Client: The target is a single-stranded DNA-binding protein from unclassified Clostridium, and the binder is an antibody Fv, with residues numbered sequentially along each chain. Structures and outcomes alike are computed, not measured: the effects on binding are predictions, scored on interfaces that a model generated.
Target sequence: MNEVFIIGKIITEVKFNFILKSKHISVSRFKIMTVYDKQEINITAYDEMADYVYVNIKQGNFVMINGYLKNDGVVLKDIEKKII
Starting binder, heavy and light chains: VH: QVQLVESGGGVVQPGRSLRLSCAASGFTFSDFAMHWVRQAPGKGLEWVAVMGPKGTIKDYVDSVKGRFTISRDNSKNTLYLQMNRLRAEDTAVYYCARLFNGVDDDDDDDDDDNEDVWGQGTTVTVSS VL: DIQMTQSPSSLSASVGDRVTITCRASQGIGSYLGWYQQKPGKAPKRLIYAASNLDSGVPSRFSGSGSGTEFTLTISSVQPEDFVTYYCLQYYESKRTFGGGTKVEIK

Modelled complex:
């Protein structure tokens, strides 16, 4: 089982790129700060999730995310904006 | 033979519009993000806009937002740049380009298809 | 947006000189940097990708180094055909950014 759940604040701009010669076609990268223990965590999203995040998620948003650990960050599976 | 050919440049007065076209051949156009890059006379290169393979994601340099619209027709292997409310500072050679994409280091250490493809450029002159 | 600061804007060199050109990114871009050469009246030609990888057919006197925010293009022994303009390009994100350019002139 490799699954994480995080509530945090988006603290960087979402950076987006297209990918060539990969099983993925797009990537978004951003950083969150966790609410309770204030850890900074790198988040990577691919394909439809990358596109969604780039269009809809802004620095300063509070989010709940689900994903899995890879290297020193989290690969995003799901994200939900939270109004606090 | 991989090729990009721009057309549609010309001389226009400030406030007018032009539409640039870029015809692609020799590769699967619908697989690639496409870019416009410009170069004012005697100046450096400036990135202008990108459009994703499917035409859903696009972005612009701030100086042209709201005035320029990038689009593509994958059935015609053609990229477009609609330029409205042209200004003197938009005077440049406009290049269509397939630029090297970033590689995610998540998996596979494949060699990317790292070829850049550039057109010859089309000249846009905005003057009274 | 990521800003690329390229220096110097111009330099003079003699044939055989070592030439060094630098780019600084306003934020970390890993190794997602390319170096381009442009001859007058021509489209740019990429020399180096991923900060340090030489493109096919590019002479071995060209080399690139750096990661993160600091990057260097080096020409170990400048040849007559190298007196042209060079640009860096970040491709960390889809909104590309070129450096301001460096014109290499014959002394």
């Amino acid at each position: 089982m490799n699954e994480v759940f995080i509530i945090g604040k988006i603290i960087t701009e979402v950076k987006f790129n297209f990918i060539l010669k990969s099983k993925h076609i797009s990537v978004s990268r951003f950083k969150i700060m966790t609410v309770y223990d204030k850890q900074e965590i790198n988040i990577t999203a691919y394909d439809e999730m990358a596109d969604y995040v780039y269009v809809n998620i802004k620095q300063g948003n509070f989010v709940m995310i689900n994903g899995y650990l890879k290297n020193d960050g989290v690969v995003l599976k799901d994200i939900e904006k939270k109004i606090i | 033979q991989v090729q990009l050919v721009e057309s549609g440049g010309g001389v226009v007065q400030p406030g007018r519009s032009l539409r640039l076209s870029c015809a692609a051949s020799g590769f699967t156009f619908s697989d690639f993000a496409m870019h416009w890059v410009r170069q004012a006379p005697g100046k450096g290169l400036e990135w202008v806009a990108v459009m994703g393979p499917k035409g859903t994601i696009k972005d612009y340099v701030d100086s042209v937002k709201g005035r320029f619209t990038i689009s593509r027709d994958n059935s015609k292997n053609t990229l477009y740049l609609q330029m409205n409310r042209l200004r003197a500072e938009d005077t440049a050679v406009y290049y269509c380009a397939r630029l090297f994409n970033g590689v995610d280091d998540d998996d596979d250490d494949d060699d990317d298809d790292n070829e850049d493809v550039w057109g010859q450029g089309t000249t846009v002159t905005v003057s009274s | 947006d990521i800003q690329m600061t390229q220096s110097p804007s111009s330099l003079s060199a003699s044939v055989g000189d070592r030439v060094t050109i630098t780019c600084r990114a306003s934020q970390g871009i890993g190794s997602y940097l390319g170096w381009y050469q442009q001859k007058p009246g021509k489209a740019p030609k990429r020399l180096i990708y991923a900060a340090s990888n030489l493109d096919s057919g590019v002479p071995s006197r060209f080399s690139g180094s750096g990661s993160g925010t600091e990057f260097t293009l080096t020409i170990s022994s400048v040849q007559p055909e190298d007196f042209v303009t060079y640009y860096c390009l970040q491709y960390y994100e889809s909104k590309r950014t070129f450096g301001g350019g460096t014109k290499v002139e014959i002394k």

Client: The first candidate carries heavy G102V/D106Q and light E93S/S94L, set against the starting design as the baseline. Which describes it better: a stronger binder or a weaker one?

Consultant: Neither; it is predicted to bind about equally, so the baseline stays. In CDR-L3, light Glu93 forms a salt bridge with target Lys15, and Ser93 loses it. Light Ser94 hydrogen-bonds with target Phe16 and packs against Phe16 and Phe18; Leu94 gives up the hydrogen bonds but keeps the packing and adds Tyr54. In CDR-H3, heavy Gly102 only grazes Phe18, whereas Val102 packs on Asn17 and pairs backbone to backbone with Leu20. Heavy residue 106 has no steady contact either way, and heavy Val50 loses its packing on Phe18. Gains and losses may simply offset each other.

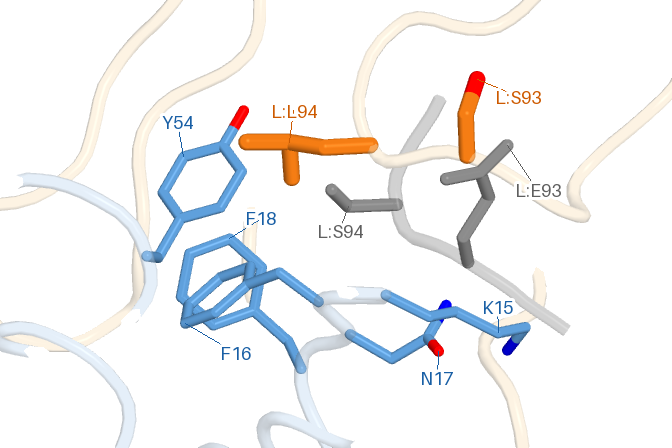
Light E93S and S94L near target Lys15, Phe16, Asn17, Phe18 and Tyr54, with old side chains gray, new ones orange and target residues blue. The close-ups each come from a single predicted structure, whose polar contacts are dashed; the text counts only contacts that most of the models share.

Client: Next come heavy V50R/P53N/I57R with light Y91F. My colleague thinks this candidate binds more poorly than the baseline. Is that right?

Consultant: Your colleague is right, as far as the prediction goes: binding is far weaker, and the baseline stays. In the baseline, heavy Val50, Pro53 and Ile57 of CDR-H2 all pack on target Phe18, and Ile57 also reaches Phe16, Asp51 and Tyr54. Light Tyr91 in CDR-L3 gives a backbone hydrogen bond to Asn17. The model finds no reliable placement for the variant, so its new contacts can't be read. Putting two charged arginines among aromatic neighbors is a plausible cause, but the four substitutions aren't separated.

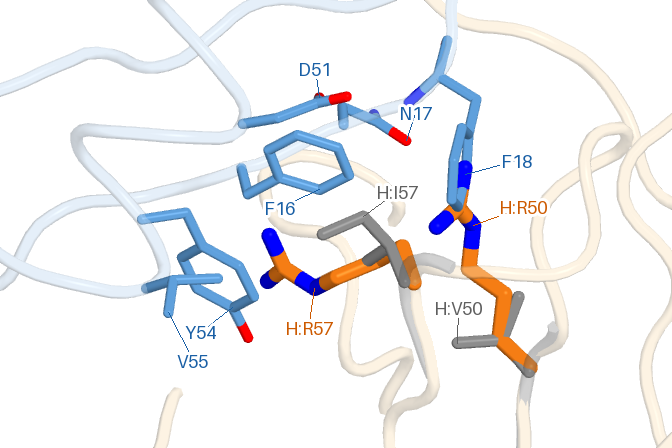
Heavy V50R and I57R, laid onto the baseline's pose, near target Phe16, Asn17, Phe18, Asp51, Tyr54 and Val55.

Client: Consider heavy D110S with light E93I. Does the pair cost us anything in binding to the target?

Consultant: No; a large gain is predicted, and this candidate becomes the baseline. Light Glu93 has its salt bridge with target Lys15, while Ile93 packs on that same lysine instead. Heavy residue 110, in CDR-H3, has no steady contact before or after, and heavy Asp113 loses its packing on Lys21. Ile93 may use the nonpolar part of the lysine side chain, but these contacts don't account for so large a gain, and the two substitutions aren't tested apart.

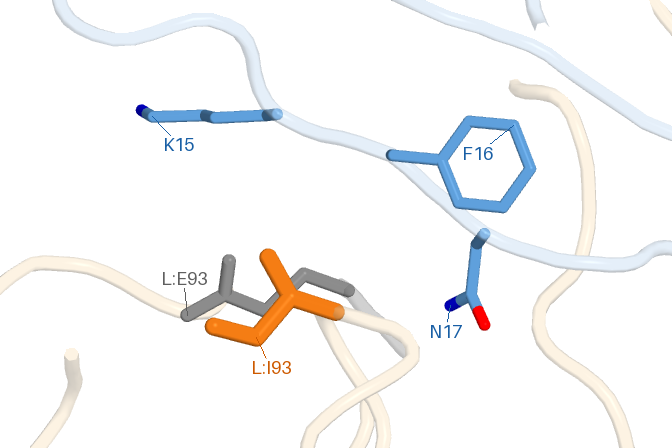
Light E93I beside target Lys15, Phe16 and Asn17.

Client: Now heavy P53S/N101V/V103I together with light I93N. In which direction does this set push binding?

Consultant: Downward, and by a large predicted margin; the baseline stays. Before the change, heavy Pro53 in CDR-H2 and Asn101 in CDR-H3 pack on target Phe18, heavy Val103 only brushes Ile19, and light Ile93 packs on Lys15. The variant again has no dependable pose, so what replaces those contacts is unknown. Losing nonpolar surface at heavy 53 and light 93 may contribute, but no single substitution can be blamed.

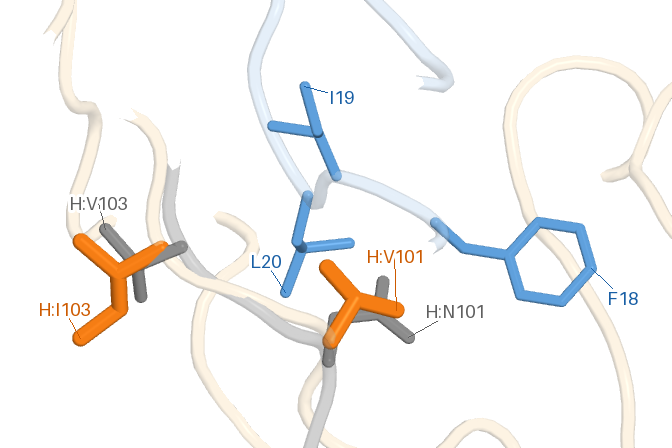
Heavy N101V and V103I near target Phe18, Ile19 and Leu20.

Client: Take light S94L by itself. Does the variant lose affinity for the target?

Consultant: Yes, a plain loss is predicted, and the baseline stays. Light Ser94 pairs backbone to backbone with target Phe16, gives a backbone hydrogen bond to Asn17, and packs on Phe16 and Phe18. Leu94 keeps the packing and adds Tyr54, but both hydrogen bonds disappear, as does heavy Val50's packing on Phe18. The bulkier side chain probably disturbs a close backbone fit, and the extra nonpolar contact doesn't make up for it.

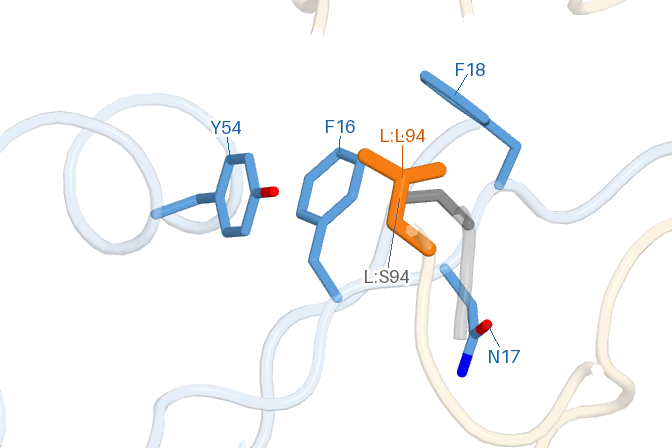
Light S94L near target Phe16, Asn17, Phe18 and Tyr54.

Client: Light Y92D is next, also alone in CDR-L3. Is it a stronger binder than the baseline, or a weaker one?

Consultant: A stronger one, by prediction, and it becomes the baseline. Light Tyr92 packs on target Lys15 and gives a backbone hydrogen bond to Asn17. Asp92 keeps both and adds a salt bridge with Lys15, while light Gly28 in CDR-L1 gains a backbone hydrogen bond to that lysine. Heavy Asp104 loses its contacts with Arg29 and Tyr46. Opposite charge beside Lys15 is the likely benefit.

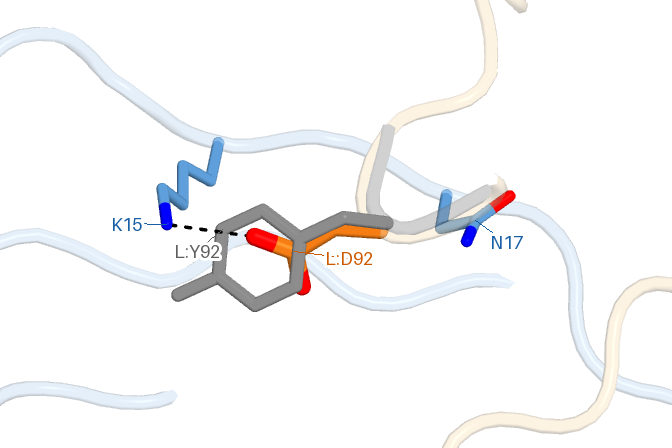
Light Y92D beside target Lys15 and Asn17.

Client: For heavy D104E in CDR-H3, my colleague again expects poorer binding than the baseline. Do you agree?

Consultant: No, predicted binding is comparable, and the baseline stays. Heavy Asp104 now has no steady contact, and Glu104 only skims target Ile19, Lys21 and Arg29. Neighboring heavy Asp105 loses a salt bridge with Arg29. The charge is unchanged and neither side chain is firmly engaged, which fits a flat result.

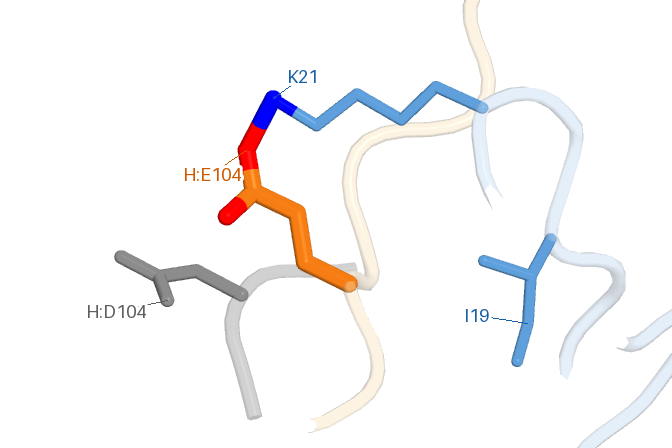
Heavy D104E near target Ile19 and Lys21.

Client: Does heavy V103I, on its own, cost any binding?

Consultant: No cost; binding is expected to hold, and the baseline stays. Neither Val103 nor Ile103 makes steady contact. Around them, heavy Asp105 loses its salt bridge with target Arg29 while light Asp92 gains one, along with a backbone hydrogen bond there, and heavy Asp107 packs on Lys23. One acid seems to stand in for another.

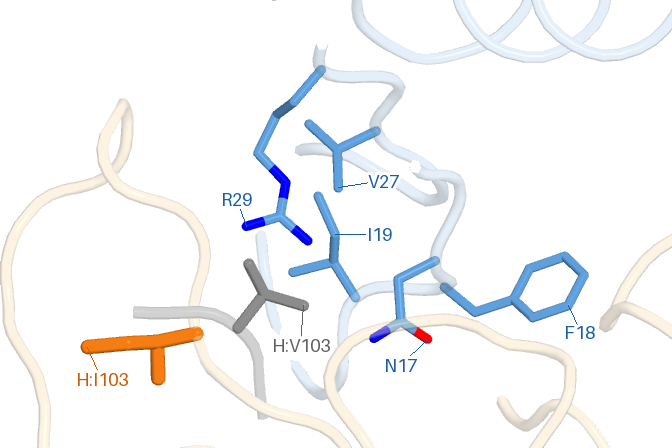
Heavy V103I near target Asn17, Phe18, Ile19, Val27 and Arg29.

Client: And heavy D111Q with light K95M: which way does binding move?

Consultant: Nowhere; it is predicted to stay put, as does the baseline. Heavy residue 111 touches nothing steadily in either form, and light residue 95 merely grazes target Tyr54 before and after. Heavy Asp105's salt bridge with Arg29 is lost. Positions this loosely engaged probably have little to give or lose.

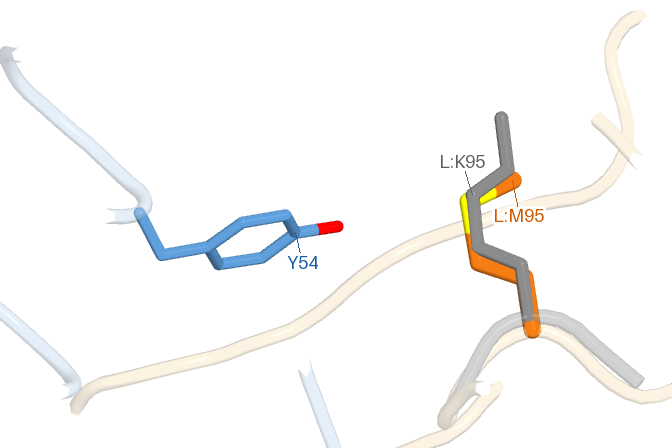
Light K95M near target Tyr54.

Client: The next candidate combines heavy G102D/V103I/D104E with light R96V. Does it lose affinity?

Consultant: No, it is predicted to gain affinity, and it becomes the baseline. Heavy Ile103 now packs on target Asn17, Glu104 grazes Ile19, and Asp102 has no steady contact. Light Val96 gives up Arg96's hydrogen bond to Asn17, but heavy Asn101 gains one there while losing its packing on Phe18. Heavy Asp105 exchanges its Arg29 salt bridge for a hydrogen bond to Ser22 and packing on His24. V103I and D104E were each neutral alone, so the gain may come from the combination or from G102D or R96V, which aren't isolated.

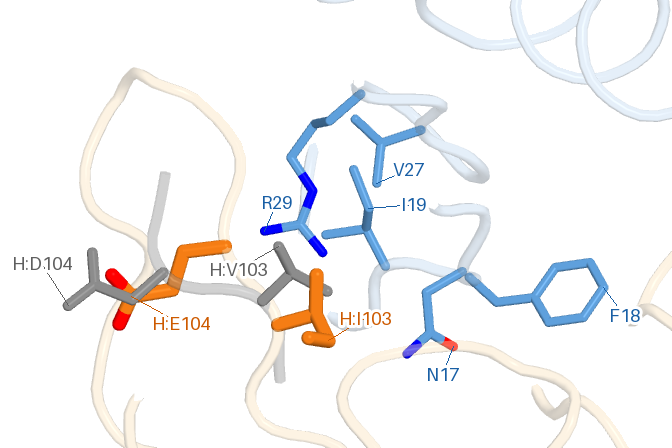
Heavy V103I and D104E near target Asn17, Phe18, Ile19, Val27 and Arg29.

Client: Heavy A33K/D113Y changes CDR-H1 and CDR-H3 together. Stronger than the baseline, or weaker?

Consultant: Weaker, by prediction, so the baseline stays. Heavy Ala33 packs on target Phe18, and Lys33 reaches both Phe18 and Leu20. Heavy Asp113 has a salt bridge with Lys21 that Tyr113 can't form. Heavy Asn101 swaps its hydrogen bond to Asn17 for packing on Leu20, Asp105 leaves His24, and Asp106 loses a backbone hydrogen bond to Tyr46. The lost charge pairing may matter, but the pair isn't separated.

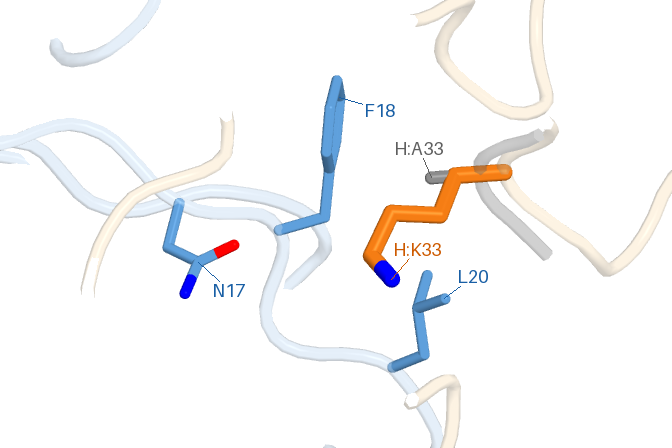
Heavy A33K near target Asn17, Phe18 and Leu20.

Client: My colleague says heavy D109A binds more poorly than the baseline. Your opinion?

Consultant: The prediction disagrees: binding is comparable, and the baseline stays. Heavy Asp109, in CDR-H3, only brushes target Lys21 and Ser22, and Ala109 touches nothing steadily. Light Asp92 loses its salt bridge with Arg29, yet the ranking barely moves. Asp109 was probably contributing little.

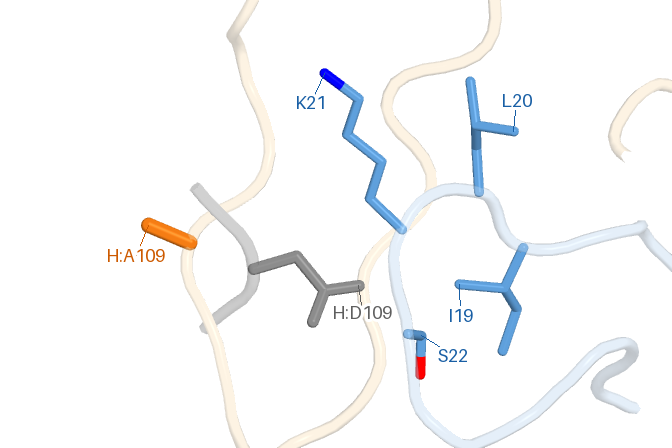
Heavy D109A near target Ile19, Leu20, Lys21 and Ser22.

Client: What of heavy A33V/G52D/P53S with light D92Y? Any cost?

Consultant: Yes, a large predicted loss; the baseline stays. Heavy Ala33 and Pro53 pack on target Phe18, which Gly52 just grazes. Light Asp92 holds salt bridges with Lys15 and Arg29 and backbone hydrogen bonds to Asn17 and Arg29. The variant has no trustworthy pose. Removing the acid that faces two basic residues may hurt, though the set doesn't show which change does the damage.

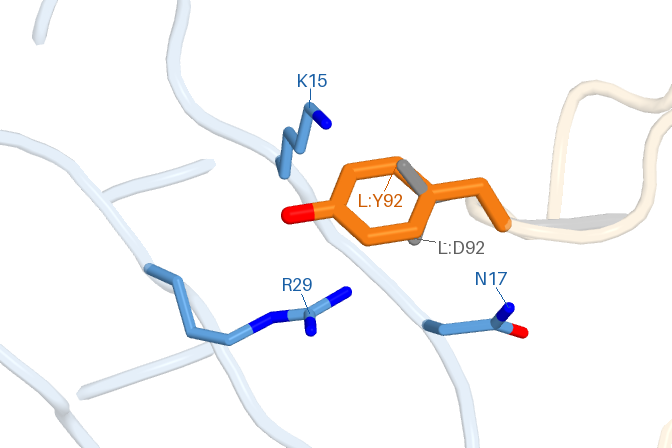
Light D92Y, laid onto the baseline's pose, near target Lys15, Asn17 and Arg29.

Client: In which direction does heavy G52A, in CDR-H2, push binding?

Consultant: Neither way, by prediction, and the baseline stays. Ala52 packs on target Phe18, where Gly52 only grazed it. Meanwhile heavy Asp105 loses its packing on His24 and Tyr46, and Asp106 its backbone hydrogen bond to Tyr46. A small nonpolar gain may be balanced by those losses.

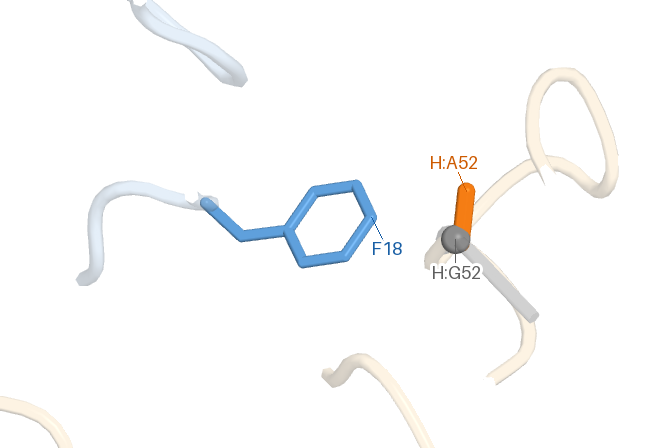
Heavy G52A beside target Phe18.

Client: Does heavy D105V lose affinity?

Consultant: No, affinity is predicted to be preserved, and the baseline stays. Heavy Asp105 hydrogen-bonds to target Ser22 and packs on His24 and Tyr46; Val105 only skims Tyr46. Heavy Asp106 also loses its backbone hydrogen bond to Tyr46, and Asp107 its salt bridge with Lys23. The contacts don't explain why so much can go at so little cost.

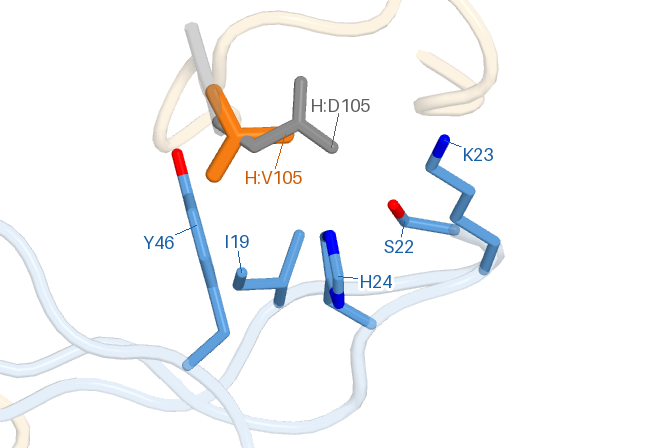
Heavy D105V near target Ile19, Ser22, Lys23, His24 and Tyr46.

Client: Then heavy T56S/D112I: stronger, or weaker?

Consultant: Neither; the two are predicted to be equivalent, and the baseline stays. Heavy residue 56, in CDR-H2, grazes target Asp51 as Thr or Ser. In CDR-H3, Asp112 brushes Lys21, while Ile112 packs on Leu20 and Lys21. That added nonpolar contact brings no visible benefit.

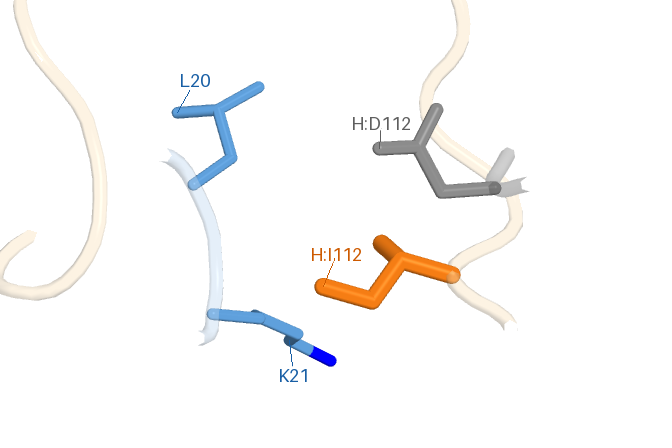
Heavy D112I near target Leu20 and Lys21.

Client: Which design stands at the end, and what does this target want from a binder?

Consultant: The best is the candidate with heavy G102D/V103I/D104E and light R96V, built on heavy D110S and light E93I/Y92D. It is predicted to bind far better than the starting design.
Final binder, heavy and light chains: VH: QVQLVESGGGVVQPGRSLRLSCAASGFTFSDFAMHWVRQAPGKGLEWVAVMGPKGTIKDYVDSVKGRFTISRDNSKNTLYLQMNRLRAEDTAVYYCARLFNDIEDDDDDSDDDNEDVWGQGTTVTVSS VL: DIQMTQSPSSLSASVGDRVTITCRASQGIGSYLGWYQQKPGKAPKRLIYAASNLDSGVPSRFSGSGSGTEFTLTISSVQPEDFVTYYCLQYDISKVTFGGGTKVEIK

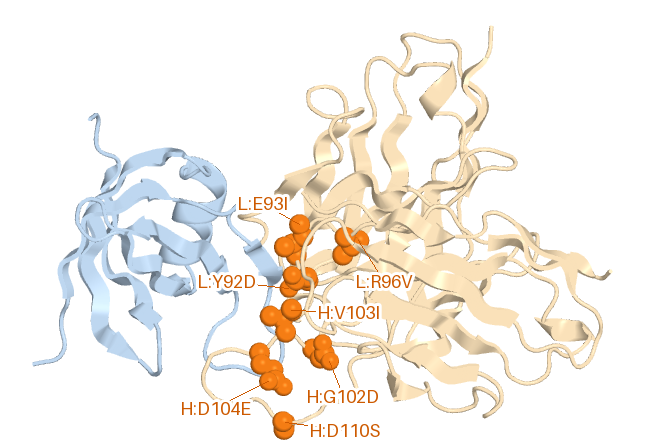
The whole final complex, target pale blue and binder pale orange, with side chains that differ from the start as orange spheres.

Consultant: The predictions favor an acid at light 92, facing target Lys15 and Arg29; this is the clearest lesson, since Y92D was tested alone. They favor a small serine at light 94, because leucine alone weakens binding. Isoleucine at light 93 accompanies the largest gain, but always with other changes. In CDR-H2, nonpolar side chains at heavy 50, 53 and 57 suit the aromatic patch around Phe18; polar or charged replacements there appear only in sets that fail badly, so the blame is shared. Heavy Ala33 also faces Phe18, and its replacements are likewise untested alone. In CDR-H3, Asp113 pairs with Lys21, but its worth isn't isolated. Changes at heavy 105 and 109 are tolerated singly, so a visible contact isn't proof of a needed one. Best avoided are bulk at light 94 and, more tentatively, arginine against the aromatic patch.